A binder for this site on a CDC48 N-terminal subdomain-containing protein from flowering plants (Mesangiospermae) faces a mixed chemical problem. Acidic and basic side chains lie close to hydrophobic ones, so covering the greasy surface risks burying a charge without a partner. The binder here is a nanobody, and both chains are numbered sequentially, without an antibody numbering scheme. However plausible they look, all the structures and binding effects below are computed predictions, not measurements.

Target sequence: MANQAESFDSKGTKHDFNTVILERKKAPNRLIVDEAINGDNSVVTLHPETMEKLQLFRGDTILIKGKKRKDTIYIALADDTCDEAKIRMNKVVRSNLRVRLGDVVSVH

Starting nanobody: QVQLVESGGGLVQPGGRLRLSCAASGFTFSNFIMQWYRQSPGTERELVAAISTSGGDTDYGDSVKGRFTISRDNAKTTVYLEMNSLKPEDTATYYCSARDPYDQYWGRGTQVTVSS

Structure prediction before any mutation:
Amino acid sequence: MANQAESFDSKGTKHDFNTVILERKKAPNRLIVDEAINGDNSVVTLHPETMEKLQLFRGDTILIKGKKRKDTIYIALADDTCDEAKIRMNKVVRSNLRVRLGDVVSVH
Amino acid sequence: QVQLVESGGGLVQPGGRLRLSCAASGFTFSNFIMQWYRQSPGTERELVAAISTSGGDTDYGDSVKGRFTISRDNAKTTVYLEMNSLKPEDTATYYCSARDPYDQYWGRGTQVTVSS
Repeated sequence: MANQAESFDSKGTKHDFNTVILERKKAPNRLIVDEAINGDNSVVTLHPETMEKLQLFRGDTILIKGKKRKDTIYIALADDTCDEAKIRMNKVVRSNLRVRLGDVVSVH
Repeated sequence: QVQLVESGGGLVQPGGRLRLSCAASGFTFSNFIMQWYRQSPGTERELVAAISTSGGDTDYGDSVKGRFTISRDNAKTTVYLEMNSLKPEDTATYYCSARDPYDQYWGRGTQVTVSS
């Protein structure tokens, strides 16, 4: 099926898969924080496709930029149960980065 | 189309309780992190509570931790905010928000007023 972009609107309008694909191409390193798969405070988890797009290998050390100029280094692991546009991190990691569930972080 | 409709707000005395509901439609609810924000006139919106897609984890603003509880029912596509021990400083418009990877959707808000 061809990708048909639909305008993305932040005021309660619908969005579709075509909008998702367009947004990912612009900022593949912008990821939404969701709950951790495990309790390891040194680890974050990404989808394997996201790892590939960011040219990361499992076990790589990555820099994550959070809020209030907080940035910290974490070990990146892959899991295909993680949404491609999400990054999983536990509450300790979220606190260190000054972020909450649903916030956007940058991976470098 | 995405719709978020808040309800359950009202006028309540200090020490009282309210339960807010947010009915969601137009998207796959179980894929979205759900949040409650609030805003008083002249201030920026602040995060009150957030709940993970599965409902297995939550985050709270410092001023409400221990008094408010966020929950979700994915079968009913509804997110809740149980507010206990309400204080005058909790007076605000409360907004339900749905977070997808690329945007943030908002309800129209429901007013909560805590006054004697």

Each variant is built on the best design so far and compared with it.

## Y105F in CDR3

Y105F removes the hydroxyl from the binder's Tyr105, which rests against target Gly12. When introduced into this binder, it has no clear effect on predicted binding, and the starting design stays. Phe105 finds no lasting contact, the pose shifts, and binder Tyr102 loses its packing against target Val20 and Arg24. These contacts apparently contribute little.

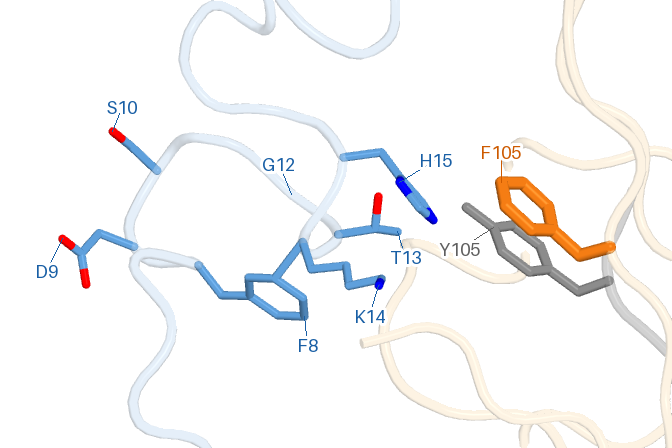
Y105F near target Gly12, with the old side chain in gray, the new one in orange and target residues in blue. Dashes in these pictures mark polar contacts in a single prediction; the discussion ignores those that don't recur across predictions.

## D57Y in CDR2

The binder's Asp57 lies against target Glu35 and forms salt bridges with Lys91 and Arg94. D57Y puts an aromatic ring there, and the predicted consequence for complex formation is a large loss. The variant has no reliable pose and is dropped. Tyrosine probably both crowds the site and leaves the two basic residues without their counter-charge.

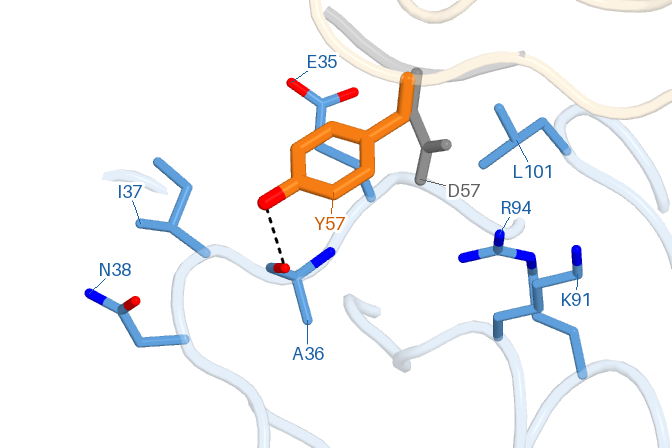
D57Y among target Glu35, Lys91 and Arg94.

## S52Y in CDR2

The binder's Ser52 hydrogen-bonds to target Glu35 and fits against both that residue and target Leu101. If the binder undergoes S52Y, its complex is predicted to form far less readily, so serine stays. No convincing binding arrangement emerges. Tyrosine also has a hydroxyl, but carries it at the end of a long ring, probably too far out for this snug position.

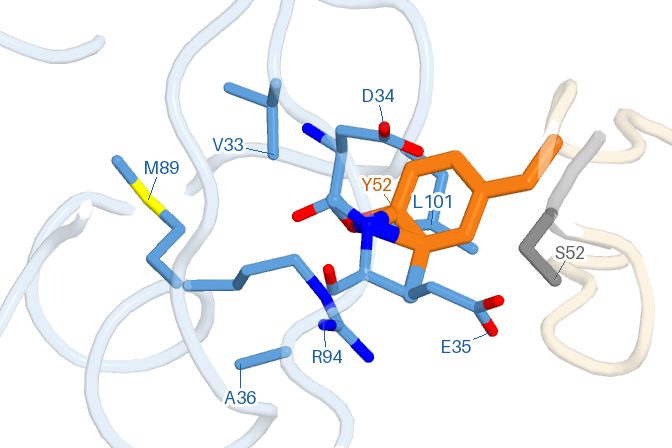
S52Y beside target Glu35 and Leu101.

## P101L in CDR3

P101L replaces a binder proline that touches only target Ala85. The change seems to help predicted binding, and the variant becomes the best design so far.

The leucine reaches target Leu31 and Val104 as well as Ala85. The pose shifts: binder Thr53 settles against target Asp34, binder Tyr102 leaves Val20, and binder Gln35 loses its hydrogen bond to the backbone of target Leu101. The likely benefit is fuller burial of a hydrophobic patch that proline is too short to cover.

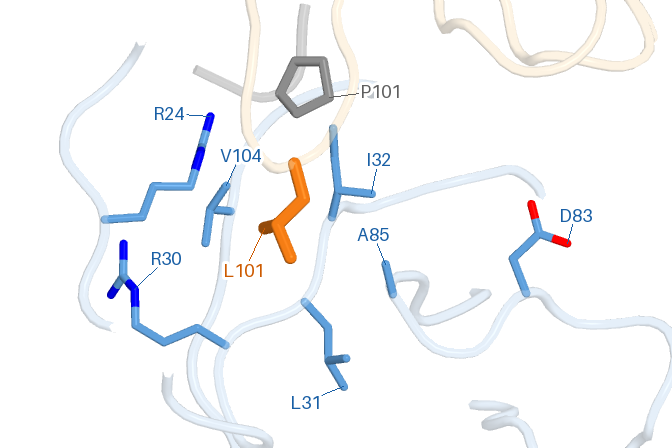
P101L with target Leu31, Ala85 and Val104.

## D59F in CDR2

The binder's Asp59 forms a salt bridge with target Arg94, lies against target Arg100 and Leu101, and hydrogen-bonds to that leucine's backbone. When introduced, D59F severely impairs predicted binding and is rejected. The variant cannot be placed on the target with confidence. A phenyl ring might suit the neighboring leucine, but it can supply neither of the polar interactions that probably anchor this position.

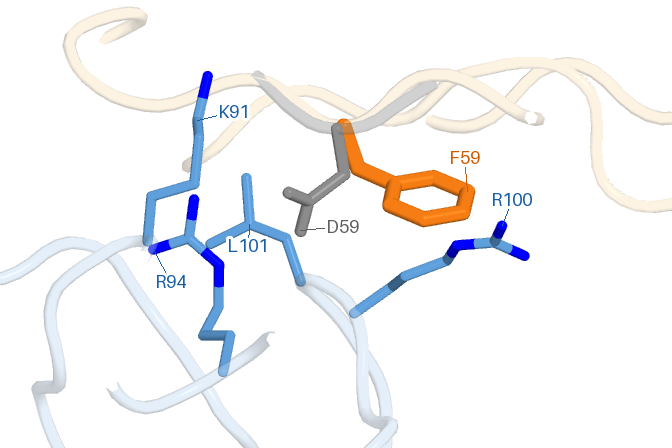
D59F laid onto the earlier design's pose, near target Arg94, Arg100 and Leu101.

## I51W in CDR2

I51W enlarges a binder residue that only grazes target Leu101. For the modelled complex the result is a loss, and isoleucine is retained.

Tryptophan makes no more contact than isoleucine did. Some hydrogen bonds appear elsewhere, but binder Thr53 no longer packs against target Asp34, and binder Leu101 loses target Val104. Position 51 usually faces into a nanobody's own fold, so the bulk may disturb the loop from behind.

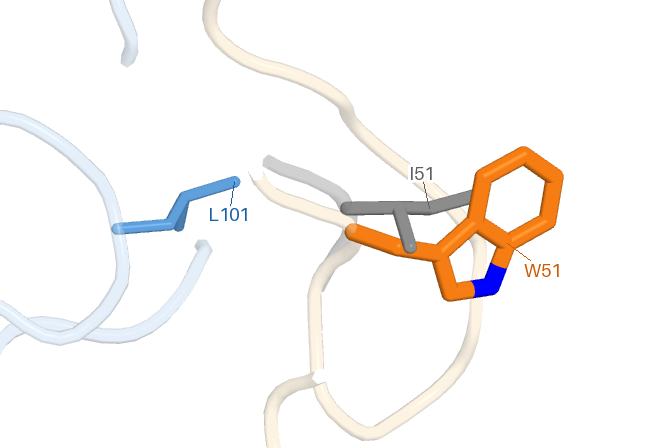
I51W near target Leu101.

## R99Y in CDR3

In the best design so far, binder Arg99 leans on target Leu22 and Gly102. With R99Y, the complex is expected to form less readily, so arginine stays.

Tyrosine keeps only the Gly102 contact, and the pose moves. Despite some new contacts, CDR2 loses part of its hold on target Asp34 and Glu35, and binder Leu101 parts from target Val104. A rigid ring may fit less easily here than arginine's flexible chain.

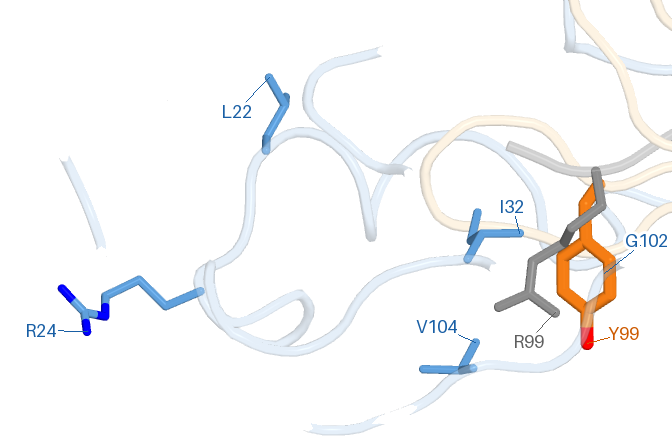
R99Y with target Leu22, Gly102 and Val104.

## T53N in CDR2

The binder's Thr53 packs against target Asp34 and hydrogen-bonds to it through both backbone and side chain. T53N swaps its hydroxyl-bearing side chain for an amide. The change seems to hurt predicted binding and is not kept.

Asn53 gives up the Asp34 contacts and merely brushes target Lys86, while binder Gly56 loses a backbone hydrogen bond to target Glu35. Being polar is apparently not enough: the donor has to sit at the right distance.

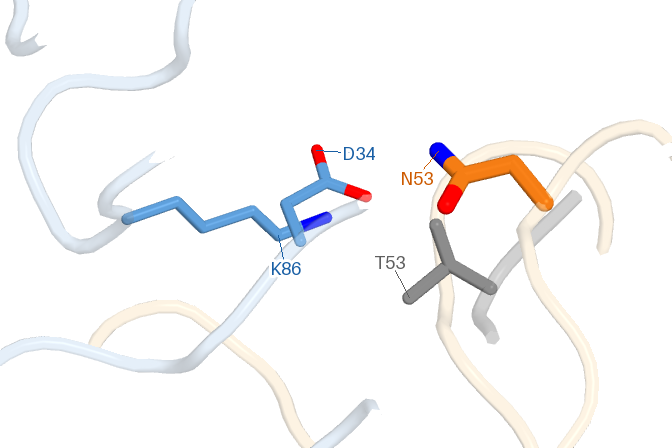
T53N with target Asp34 and Lys86.

## Q104M in CDR3

The binder's Gln104 touches target Leu22 and shares a backbone hydrogen bond with Val20. When introduced, Q104M leaves predicted binding about where it was, and the best design so far is unchanged.

Methionine holds no persistent contact, while binder Gln35 regains its bond to the backbone of target Leu101. Either the changes offset each other or this end of CDR3 matters little.

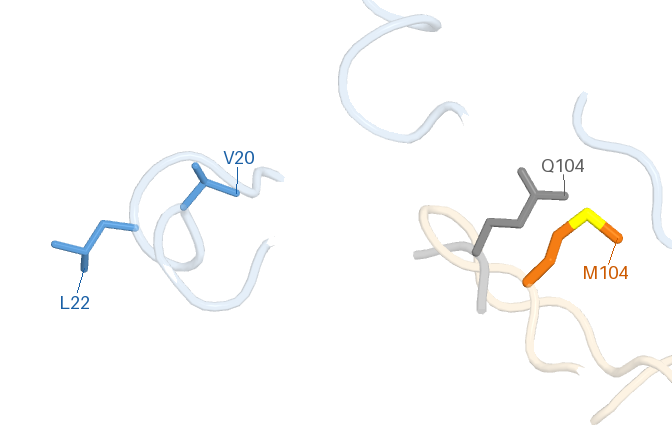
Q104M near target Val20 and Leu22.

## G55T in CDR2

G55T adds a branched side chain where the binder only skims target Glu35. The predicted consequence is a heavy loss, and the replacement is discarded.

No dependable pose is found, which so faint a contact does not explain. Glycine can adopt backbone angles that are unfavorable for threonine, and CDR2 may need them to turn around the target's acidic residues.

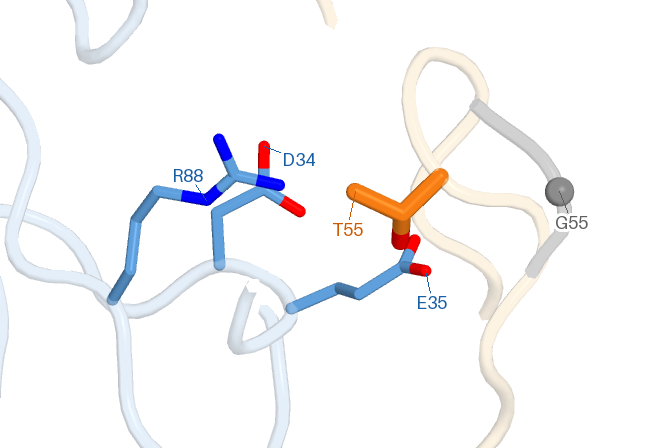
G55T laid onto the earlier design's pose, near target Asp34, Glu35 and Arg88.

## D57S in CDR2

D57S puts a small, neutral residue in place of the binder aspartate that touches target Glu35 and pairs with Lys91 and Arg94. With this replacement, the complex should form less readily according to the prediction, so Asp57 remains.

Serine still touches Glu35 and hydrogen-bonds to Arg94, but both salt bridges are gone, as is the contact between binder Leu101 and target Ala85. Since serine and tyrosine both fall short, the negative charge probably matters, with tyrosine paying extra for its size.

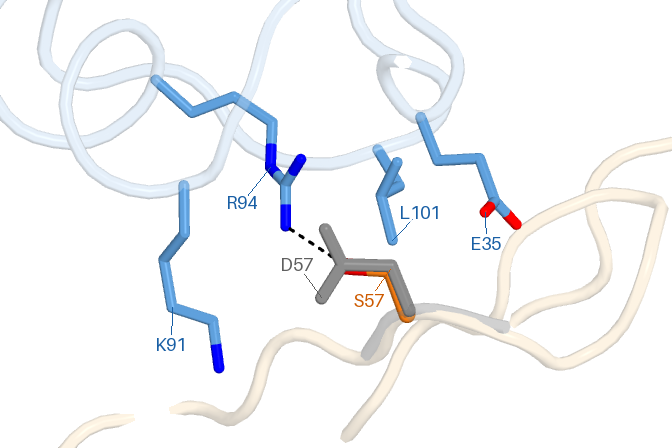
D57S among target Glu35, Lys91 and Arg94.

## T53I in CDR2

T53I keeps the branched shape of binder Thr53 but removes the hydroxyl that bonds to target Asp34. The change appears to weaken modelled binding and is set aside.

Isoleucine packs against Asp34 and target Lys86 but makes neither of threonine's hydrogen bonds. Together with the asparagine result, this suggests that Asp34 favors a well-placed hydroxyl, and that extra packing is no substitute.

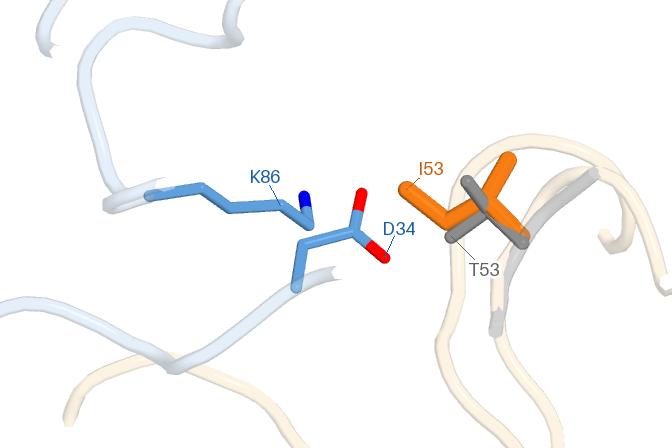
T53I with target Asp34 and Lys86.

## L101D in CDR3

L101D places a carboxylate where the binder's leucine covers target Leu31, Ala85 and Val104. When introduced, it sharply impairs predicted binding, so leucine stays.

The variant has no credible pose. Although basic target residues are nearby, the immediate surface is hydrophobic, and burying a charge against it is probably costly. That reading also fits leucine's advantage over proline.

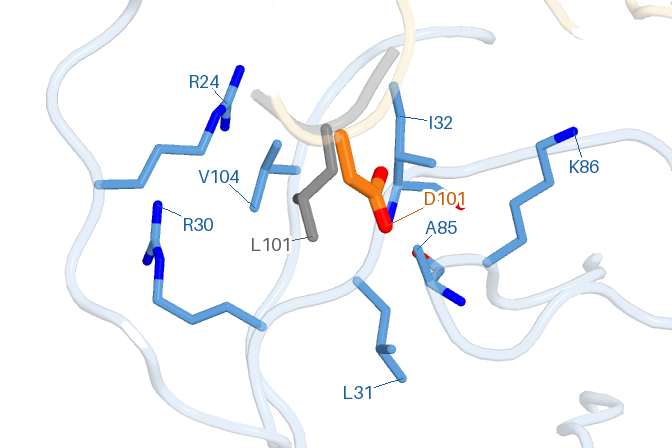
L101D laid onto the earlier design's pose, with target Leu31, Ala85 and Val104.

## Y102I in CDR3

The binder's Tyr102 now meets the target through a backbone hydrogen bond with Leu22. Y102I trades its ring for a smaller, branched side chain. The predicted effect on complex formation is a gain, and P101L+Y102I becomes the best design so far.

Ile102 packs against target Lys25, and neighboring binder Leu101 adds packing and a backbone hydrogen bond with target Arg30. The smaller residue may let the loop seat more closely, enough to outweigh a new approach between the like charges of binder Arg99 and target Arg30.

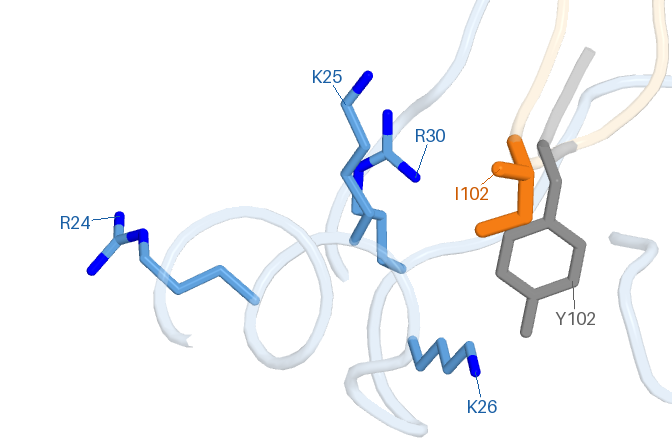
Y102I with target Arg24, Lys25, Lys26 and Arg30.

## N31D in CDR1

N31D gives a negative charge to a binder residue at the fringe of target Lys86. If the binder undergoes this replacement, its complex is predicted to form about as readily as before, and it is not carried forward.

Asp31 makes no stable contact, though binder Ile102 picks up target Leu22. An opposite charge nearby does not guarantee a salt bridge, perhaps because both groups remain well solvated.

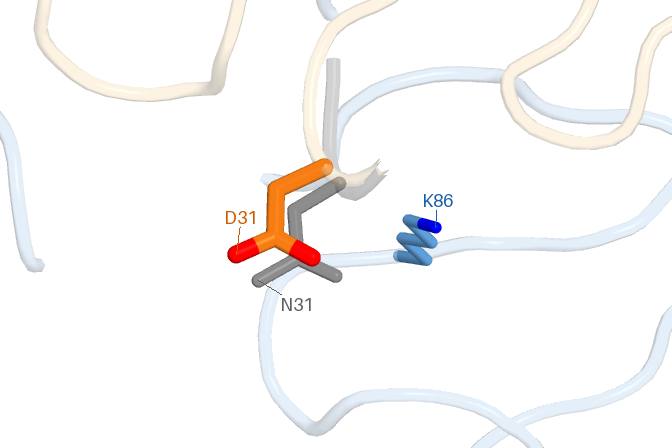
N31D near target Lys86.

## T53S in CDR2

T53S takes a methyl group off binder Thr53, which still packs against and hydrogen-bonds to target Asp34. The change seems to help predicted binding and joins the best design so far.

Serine gives up the packing but keeps both hydrogen bonds. Binder Asn31 and Gln35 gain bonds to target Lys86 and Leu101, respectively, and binder Arg99 reaches target Val104. Taken with asparagine and isoleucine, this suggests that the hydroxyl is the useful part and the methyl a hindrance.

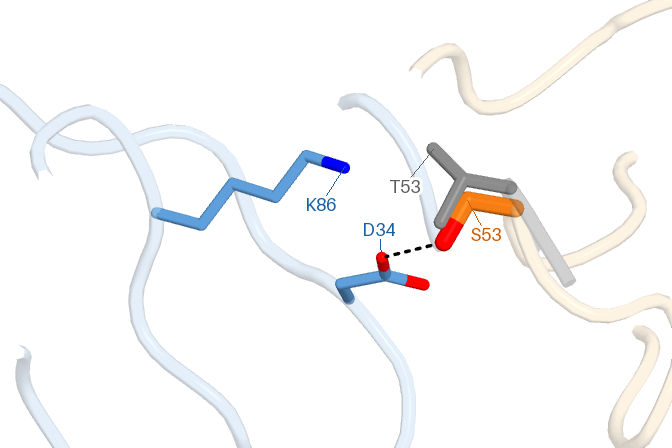
T53S with target Asp34 and Lys86.

## D59E in CDR2

D59E lengthens by one carbon the binder aspartate that engages target Arg94, Arg100 and Leu101. When introduced, it impairs predicted binding and is not adopted.

Glutamate keeps the same interactions, while binder Ala50 loses target Leu101 and binder Ile102 gains target Lys26. The contacts offer no clear explanation. Given the much larger loss with phenylalanine, the position seems to favor an acid, preferably the shorter one.

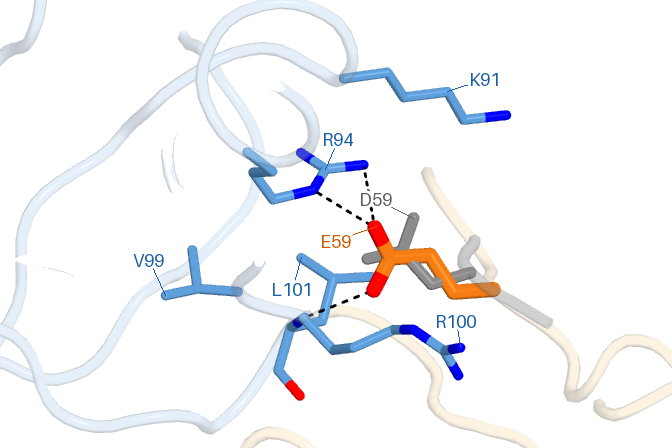
D59E with target Arg94, Arg100 and Leu101.

## S52D in CDR2

S52D puts an acid in place of the binder serine that hydrogen-bonds to target Glu35 and touches target Leu101. The computed outcome is a large loss, so serine stays.

No trustworthy pose results. Aspartate would replace a hydrogen-bond donor with a charge that repels Glu35. As tyrosine also fares badly, the position probably needs a donor that is both small and neutral.

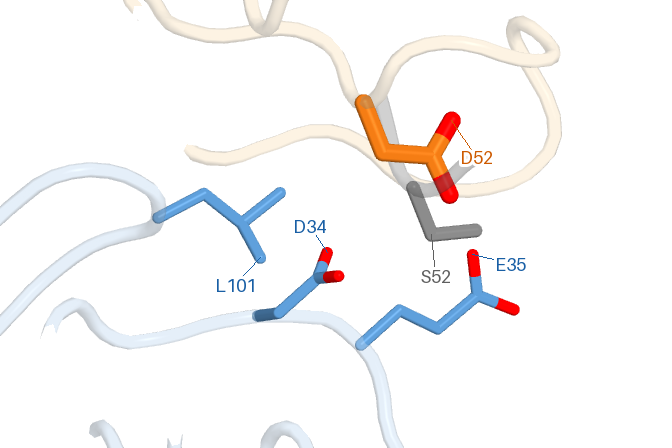
S52D near target Asp34, Glu35 and Leu101.

## What this target wants

The best design overall is T53S+P101L+Y102I, which has a confidently modelled interface and is predicted to bind far better than the starting nanobody.

Final sequence: QVQLVESGGGLVQPGGRLRLSCAASGFTFSNFIMQWYRQSPGTERELVAAISSSGGDTDYGDSVKGRFTISRDNAKTTVYLEMNSLKPEDTATYYCSARDLIDQYWGRGTQVTVSS

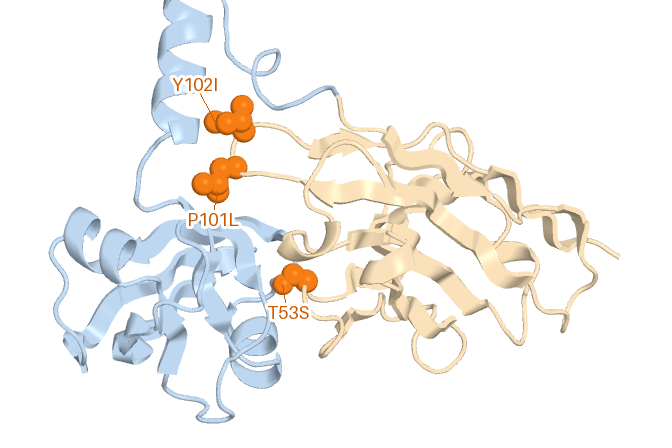
The final complex, with the target in pale blue, the binder in pale orange and the side chains at T53S, P101L and Y102I as orange spheres.

The predictions favor a CDR2 that matches the target's charges closely. Serines at binder positions 52 and 53 supply small hydroxyls to target Glu35 and Asp34, and glycine at 55 probably permits the turn. Aspartates at binder positions 57 and 59 meet target Arg94, with Asp57 also pairing with Lys91.

In CDR3, they favor leucine at 101 to cover target Leu31, Ile32, Ala85 and Val104, and isoleucine at 102 against target Leu22 and Lys25. The replacements tried at binder positions 31, 104 and 105 make little difference.

The predictions argue against new aromatic bulk at binder positions 51, 52, 57, 59 and 99, and against an acid at 52 or 101. They also disfavor removing the hydroxyl at 53, neutralizing either anchoring aspartate, or lengthening the one at 59.